Q: How can a binder grip a surface where a few hydrophobic side chains lie among acidic groups and polar loops? That is the problem on the PRC barrel domain of ribosome maturation factor RimM from Hahella chejuensis.

The target is: EGEYYWRQLEGLTVFTSEGVNIGRVSHLIETGANDVLVVIGSAESIDKRERLIPYLPGQFIENIDLDKNLMVVDWDPDF

The starting nanobody is: EVQLVESGGGVVQPGGSLRLSCAASGFTFSDNAMPWYRQAAGIERELIARISSFNNTKYVDSVKGRFTISRDNSENTMYLQMNSLRAEDTGLYYCAKIDYHPRDREGYPIWGQGTLVTVSS

Predicted complex (target, then binder):
């Protein structure tokens, strides 16, 4: 139904909805309101920036595909 | 082979309605967020609506309240209900699937051929 354990999300390649590779999920952190994906740059990403993306499926997370080892986020890569 | 076939376009008067369909095959439809784009003459395609694999919807401001995106995963089909159509809605409407590969810098869009919507005054 779209719920995932944190371990399943670690290491996934993260693309924006416009198709830009922004890195991989390093880990999640709990903030009290929602979990946050910590996305770090990889050899294949556009840069090496760390990005903090709220883990809110449907709102910021558009798709998670464990078979392809990736997820798609609605996120401005410059933010 | 990924295939996307748009249909349902036509000529309509301002204020009218159309319902577009995007029939998809060659991939696991239910695992993919699905967008609608439109392209007016002489400009780049623009994203207008997206439905996530979690069935949540997003719209650009110019179509909010008038357009409704939906999906039927059992039919591998996405829909766009367009109400209160305006002359500026005229254009070629596309669905797309972006092919993502974890070792690539960018995903690769796969487009349908589009369906033409003409809103004539």
């Amino acid at each position: 139904e779209g719920e995932y354990y944190w371990r399943q999300l670690e290491g996934l390649t993260v693309f924006t909805s416009e198709g830009v590779n922004i890195g991989r999920v390093s880990h999640l952190i709990e903030t009290g309101a929602n979990d946050v994906l910590v996305v770090i740059g990889s050899a294949e990403s556009i840069d090496k920036r760390e990005r903090l993306i709220p883990y809110l499926p449907g709102q910021f997370i558009e798709n998670i595909d464990l078979d392809k080892n990736l997820m798609v986020v609605d996120w401005d890569p410059d933010f | 082979e990924v295939q996307l076939v748009e249909s349902g376009g036509g000529v309509v008067q301002p204020g009218g309605s159309l319902r577009l369909s995007c029939a998809a095959s060659g991939f696991t439809f239910s695992d993919n967020a699905m967008p609608w784009y439109r392209q007016a003459a002489g400009i780049e395609r623009e994203l207008i609506a997206r439905i996530s694999s979690f069935n949540n919807t997003k719209y650009v401001d110019s179509v909010k309240g008038r357009f409704t995106i939906s999906r039927d995963n059992s039919e591998n089909t996405m829909y766009l209900q367009m109400n209160s159509l305006r002359a500026e809605d005229t254009g070629l409407y596309y669905c797309a699937k972006i092919d993502y590969h974890p070792r690539d810098r960018e995903g690769y869009p796969i487009w349908g051929q589009g369906t033409l919507v003409t809103v004539s005054s």

A: It has to cover the greasy parts while finding partners for the polar groups it buries. All structures and outcomes here come from comparing computer predictions of the interface, not from measurement. Numbering is sequential along each chain, with no antibody scheme. Each mutant is built on the incumbent, the best design so far, and judged against it.

Q: What does Y100->N do in the binder's CDR3?

A: The tyrosine rests against target F15, L70 and V72. The swap is predicted to be strongly deleterious, and no reliable pose emerges. Asparagine is probably too small and polar to cover this hydrophobic patch.

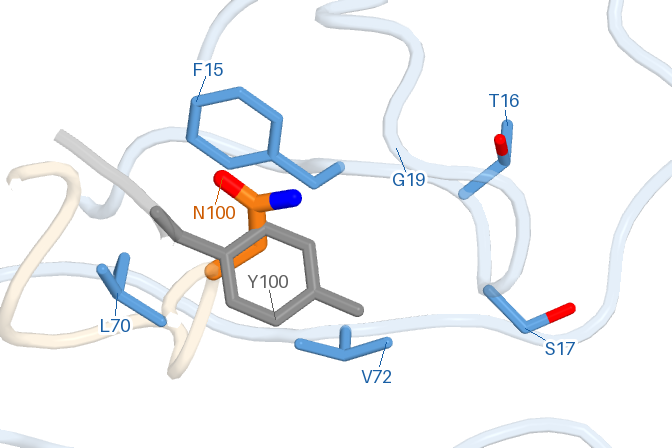
Y100->N laid onto the earlier pose, with the old side chain gray, the new one orange and target residues, including F15, L70 and V72, blue. In every panel, a dashed line is a polar contact in that particular model; the text goes by what most predictions agree on, which may be fewer bonds.

Q: And A33->L, in CDR1?

A: The alanine only grazes target E62 and N63. Leucine is predicted to be neutral, so the incumbent stays. It reaches target S17, while binder R50 trades its salt bridge from target E62 to E18 and binder S53 loses a backbone hydrogen bond to E62. Gains and losses may cancel.

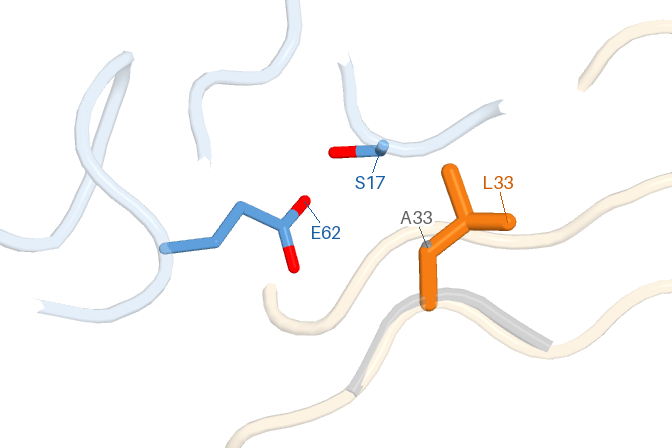
A33->L near target S17 and E62, with the old binder laid onto the new pose.

Q: What about Y100->I together with R105->P?

A: Y100 covers the hydrophobic patch. R105, also in CDR3, hydrogen-bonds to the backbones of target N21 and S45 and touches I46. This mutant is predicted to be severely deleterious and cannot be placed with confidence. Proline lacks a backbone NH and isoleucine lacks a ring, so either could be responsible.

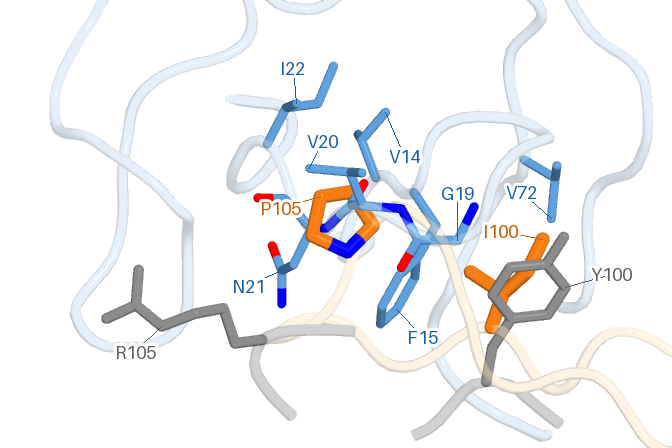
R105->P and Y100->I laid onto the earlier pose, near target F15, N21 and V72.

Q: How does H101->D fare?

A: This CDR3 histidine hardly reaches target F15. Aspartate is predicted to be beneficial and joins the incumbent. It is just as peripheral, although binder I98 now meets target E18. The contacts leave the gain largely unexplained.

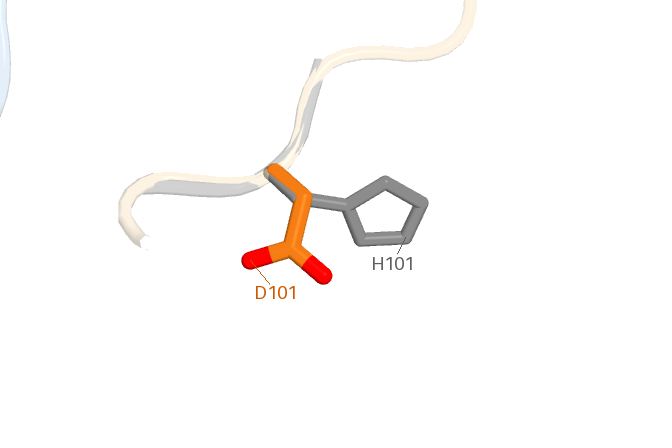
H101->D, with no target residue close enough to be drawn.

Q: Further along that loop, what happens with G107->P?

A: The glycine shares a backbone hydrogen bond with target G19. A strongly deleterious effect is predicted, with no dependable pose. Proline restricts the backbone and cannot donate a hydrogen bond, which likely disrupts this pairing.

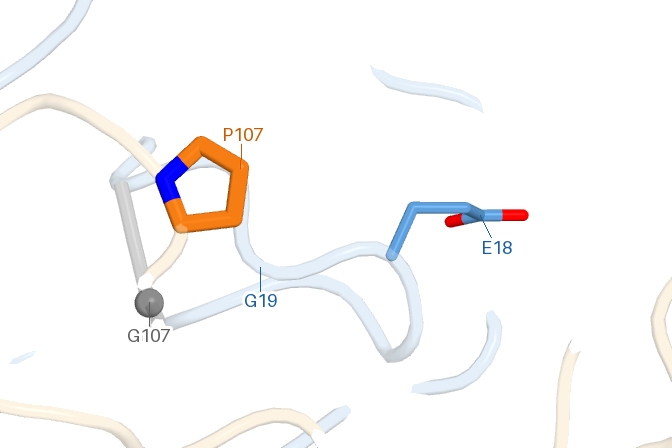
G107->P beside target E18 and G19.

Q: Suppose S53->T and R105->E come together?

A: S53, in CDR2, hydrogen-bonds to target E62 and N63, while R105 contacts target N21 and I46. The pair is predicted to be beneficial, and both swaps carry forward. T53 lies against E62 and hydrogen-bonds to it, and E105 keeps both of the arginine's contacts. Binder F54 gains target Q59 and F60, and binder N56 bonds to target D74, though a few other contacts go. CDR2 may be seated better, but neither swap can take sole credit.

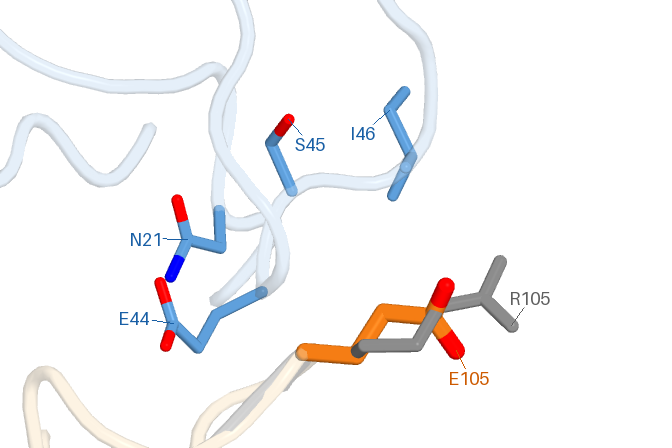
R105->E near target N21, E44, S45 and I46.

Q: What follows from D31->G in CDR1?

A: The aspartate leans on target N63, and replacing it is predicted to be deleterious. Glycine scarcely meets the target, and binder R50 and T53 lose polar contacts with target E62. Extra flexibility may unsettle the neighboring loop.

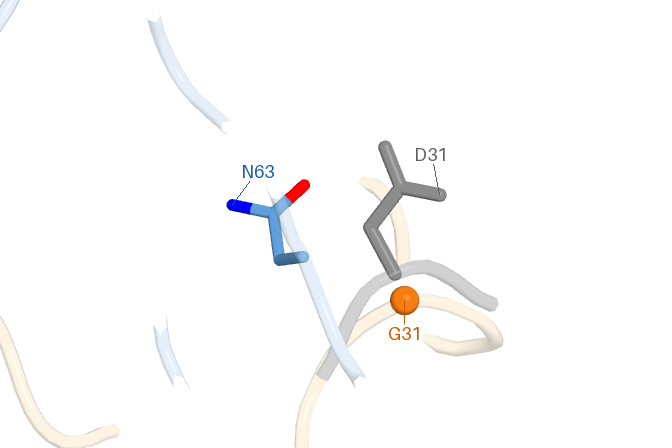
D31->G beside target N63.

Q: Back at binder position 33, what about A33->Y?

A: Here the alanine just brushes target S17 and E62. Tyrosine is predicted to be beneficial, making this mutant the incumbent. It lies against target S17 and E18, and binder Y100 gains S17 and G19. It seems to cover this target loop more fully than alanine or leucine.

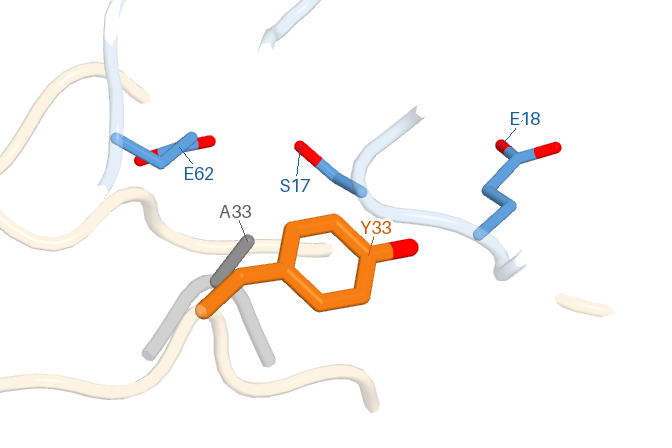
A33->Y near target S17, E18 and E62.

Q: And Y33->F, which removes only the hydroxyl?

A: Starting from tyrosine on target S17 and E18, the swap is predicted to be deleterious. Phenylalanine touches the same residues, so contacts alone do not explain it. The hydroxyl may suit these polar surroundings better than a bare ring does.

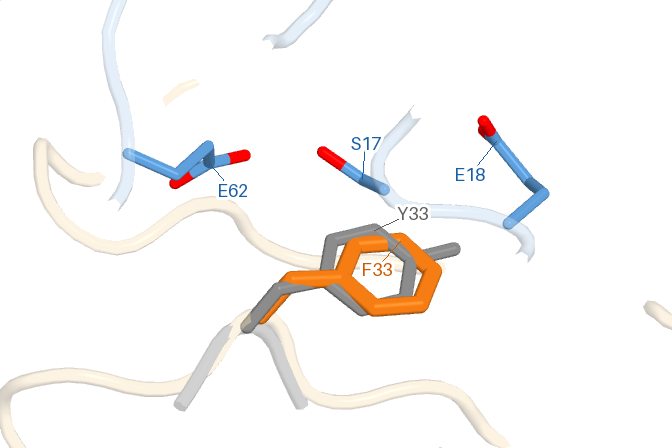
Y33->F near target S17, E18 and E62.

Q: What does Y100->P give?

A: Y100 now touches target F15, S17, G19 and V72 and hydrogen-bonds to the S17 backbone. Proline is predicted to be highly deleterious, leaving the pose uncertain. It presumably replaces neither the broad ring nor the hydrogen bond.

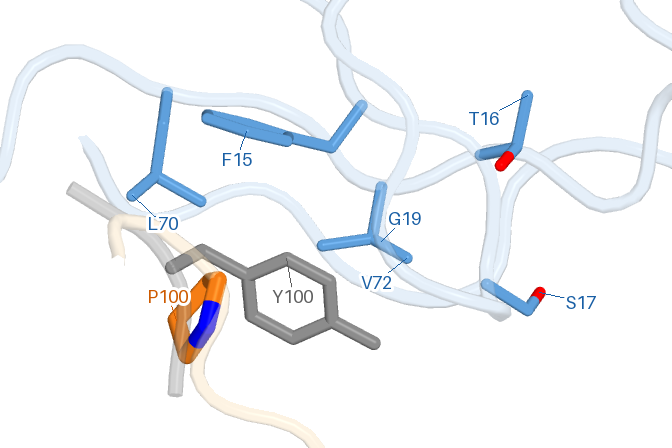
Y100->P laid onto the earlier pose, near target F15, S17, G19 and V72.

Q: How about Y100->N with G107->A?

A: Y100 has those same contacts, and G107 pairs with the backbone of target G19. Together the swaps are predicted to be strongly deleterious, with no trustworthy pose. Y100->N is very damaging alone in the starting design, so the alanine's own effect is unknown.

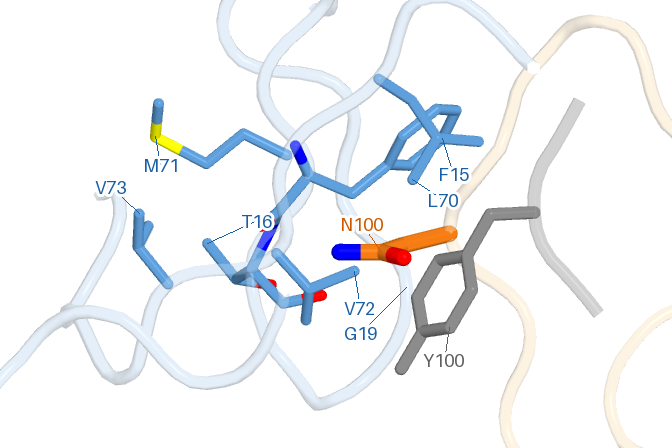
Y100->N laid onto the earlier pose, near target F15, L70 and V72.

Q: And F54->I in CDR2, combined with R103->Y in CDR3?

A: F54 lies across target G58, Q59 and E62, whereas R103 only skims target E44. The mutant is predicted to be deleterious. I54 keeps just G58, Y103 remains marginal near target R24 and E44, and other CDR3 contacts rearrange. Lost ring coverage is a plausible cause, but the swaps are not separated.

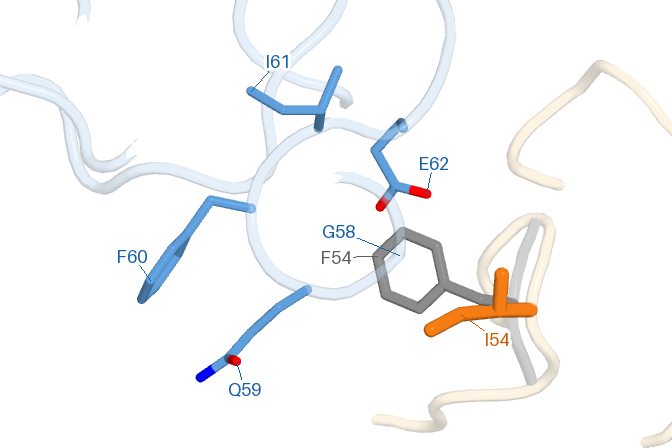
F54->I near target G58, Q59, F60 and E62.

Q: What if R50->Q accompanies Y100->G?

A: In the incumbent, R50 of CDR2 forms a salt bridge with target D74, and Y100 covers the patch around target F15. The combination is predicted to be severely deleterious and yields no credible pose. Losing the tyrosine could suffice, which leaves the glutamine's share unclear.

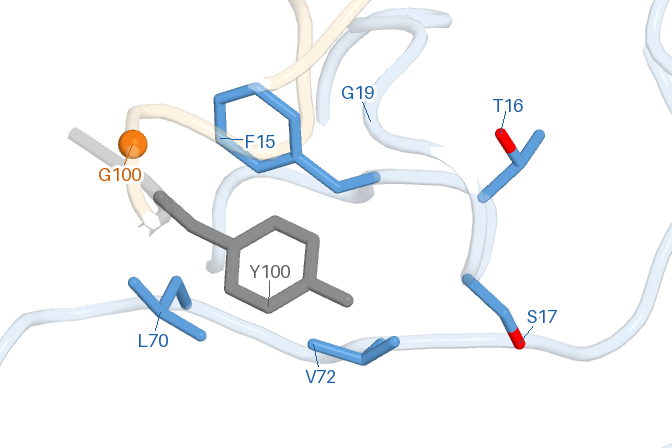
Y100->G laid onto the earlier pose, near target F15, S17 and V72.

Q: What does E105->R do, restoring the starting residue?

A: The glutamate pairs backbones with target N21 and touches I46. The reversal is predicted to be beneficial and is kept. Arginine makes the same contacts, but its charge may be more welcome near target E44. This also hints that T53 drives the earlier paired gain.

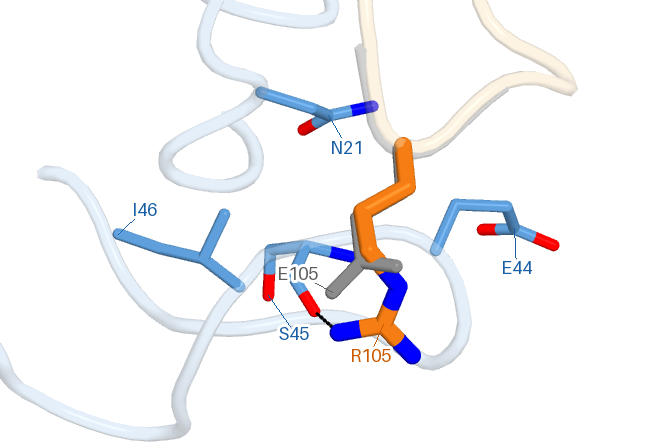
E105->R near target N21, E44, S45 and I46.

Q: How do T53->R and F54->S fare together?

A: T53 hydrogen-bonds to target E62, and F54 spans target G58, Q59, F60, E62 and D74. The predicted effect is strongly deleterious. The pose shifts, with R53 bonding to the backbone of target D78 but sitting near the like charge of target R49, and S54 making little contact. CDR2 probably loses its fit through one or both swaps.

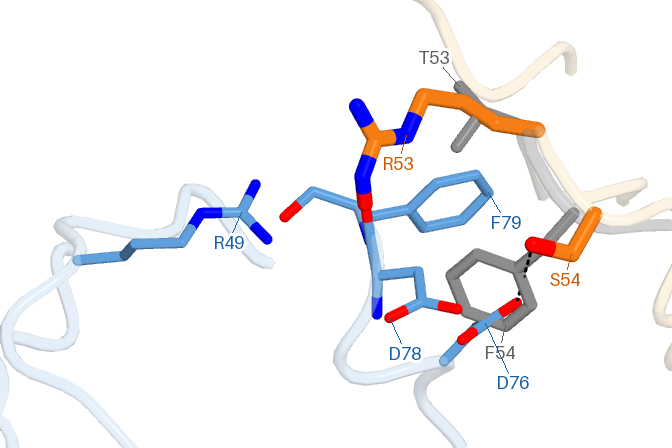
F54->S and T53->R near target R49, D76, D78 and F79, with the old binder laid onto the new pose.

Q: And R50->Y alone?

A: The arginine pairs with target D74. Tyrosine is predicted to be highly deleterious. The binder adopts a different pose, with Y50 against target P54, W75 and F79. The positive charge may help orient CDR2 on this acidic surface.

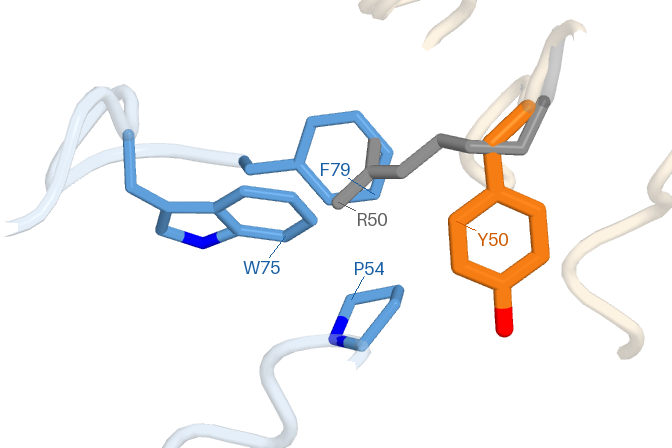
R50->Y near target P54, W75 and F79, with the old binder laid onto the new pose.

Q: Which design comes out best overall?

A: The one carrying A33->Y, S53->T and H101->D, with arginine back at 105. Together these swaps are predicted to be strongly beneficial relative to the start, and the interface is modelled with confidence.

Its sequence is: EVQLVESGGGVVQPGGSLRLSCAASGFTFSDNYMPWYRQAAGIERELIARISTFNNTKYVDSVKGRFTISRDNSENTMYLQMNSLRAEDTGLYYCAKIDYDPRDREGYPIWGQGTLVTVSS

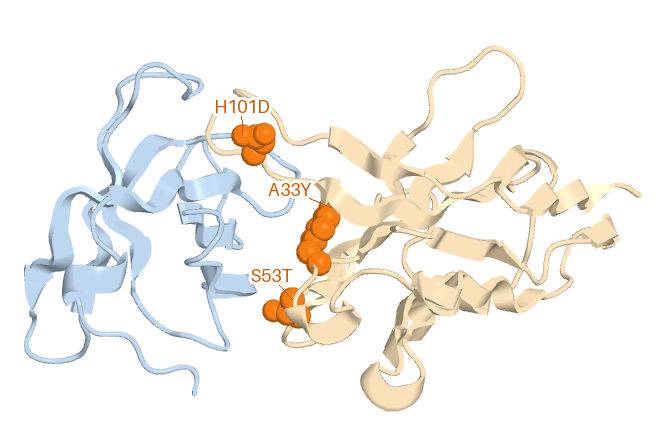
The final complex, with the target pale blue, the binder pale orange and side chains that differ from the start as orange spheres.

Q: So what does this target want from a binder?

A: In CDR3, the predictions favor tyrosine at 100 over target F15 and V72, and backbone pairing from binder 105 and G107 to target N21 and G19. Arginine is preferred to glutamate at 105, and aspartate to histidine at 101.

In CDR2, they favor positive R50 near target D74 and, on evidence from paired swaps, a small hydroxyl-bearing threonine at 53 by target E62 and an aromatic ring at 54 over target G58 to F60. In CDR1, they favor D31 by target N63 and a polar aromatic, tyrosine, at 33 against target S17 and E18.

They argue against stripping the ring from binder position 100, putting proline at 100 or 107, using glycine at 31 or tyrosine at 50, and combining a long cation at 53 with a small residue at 54.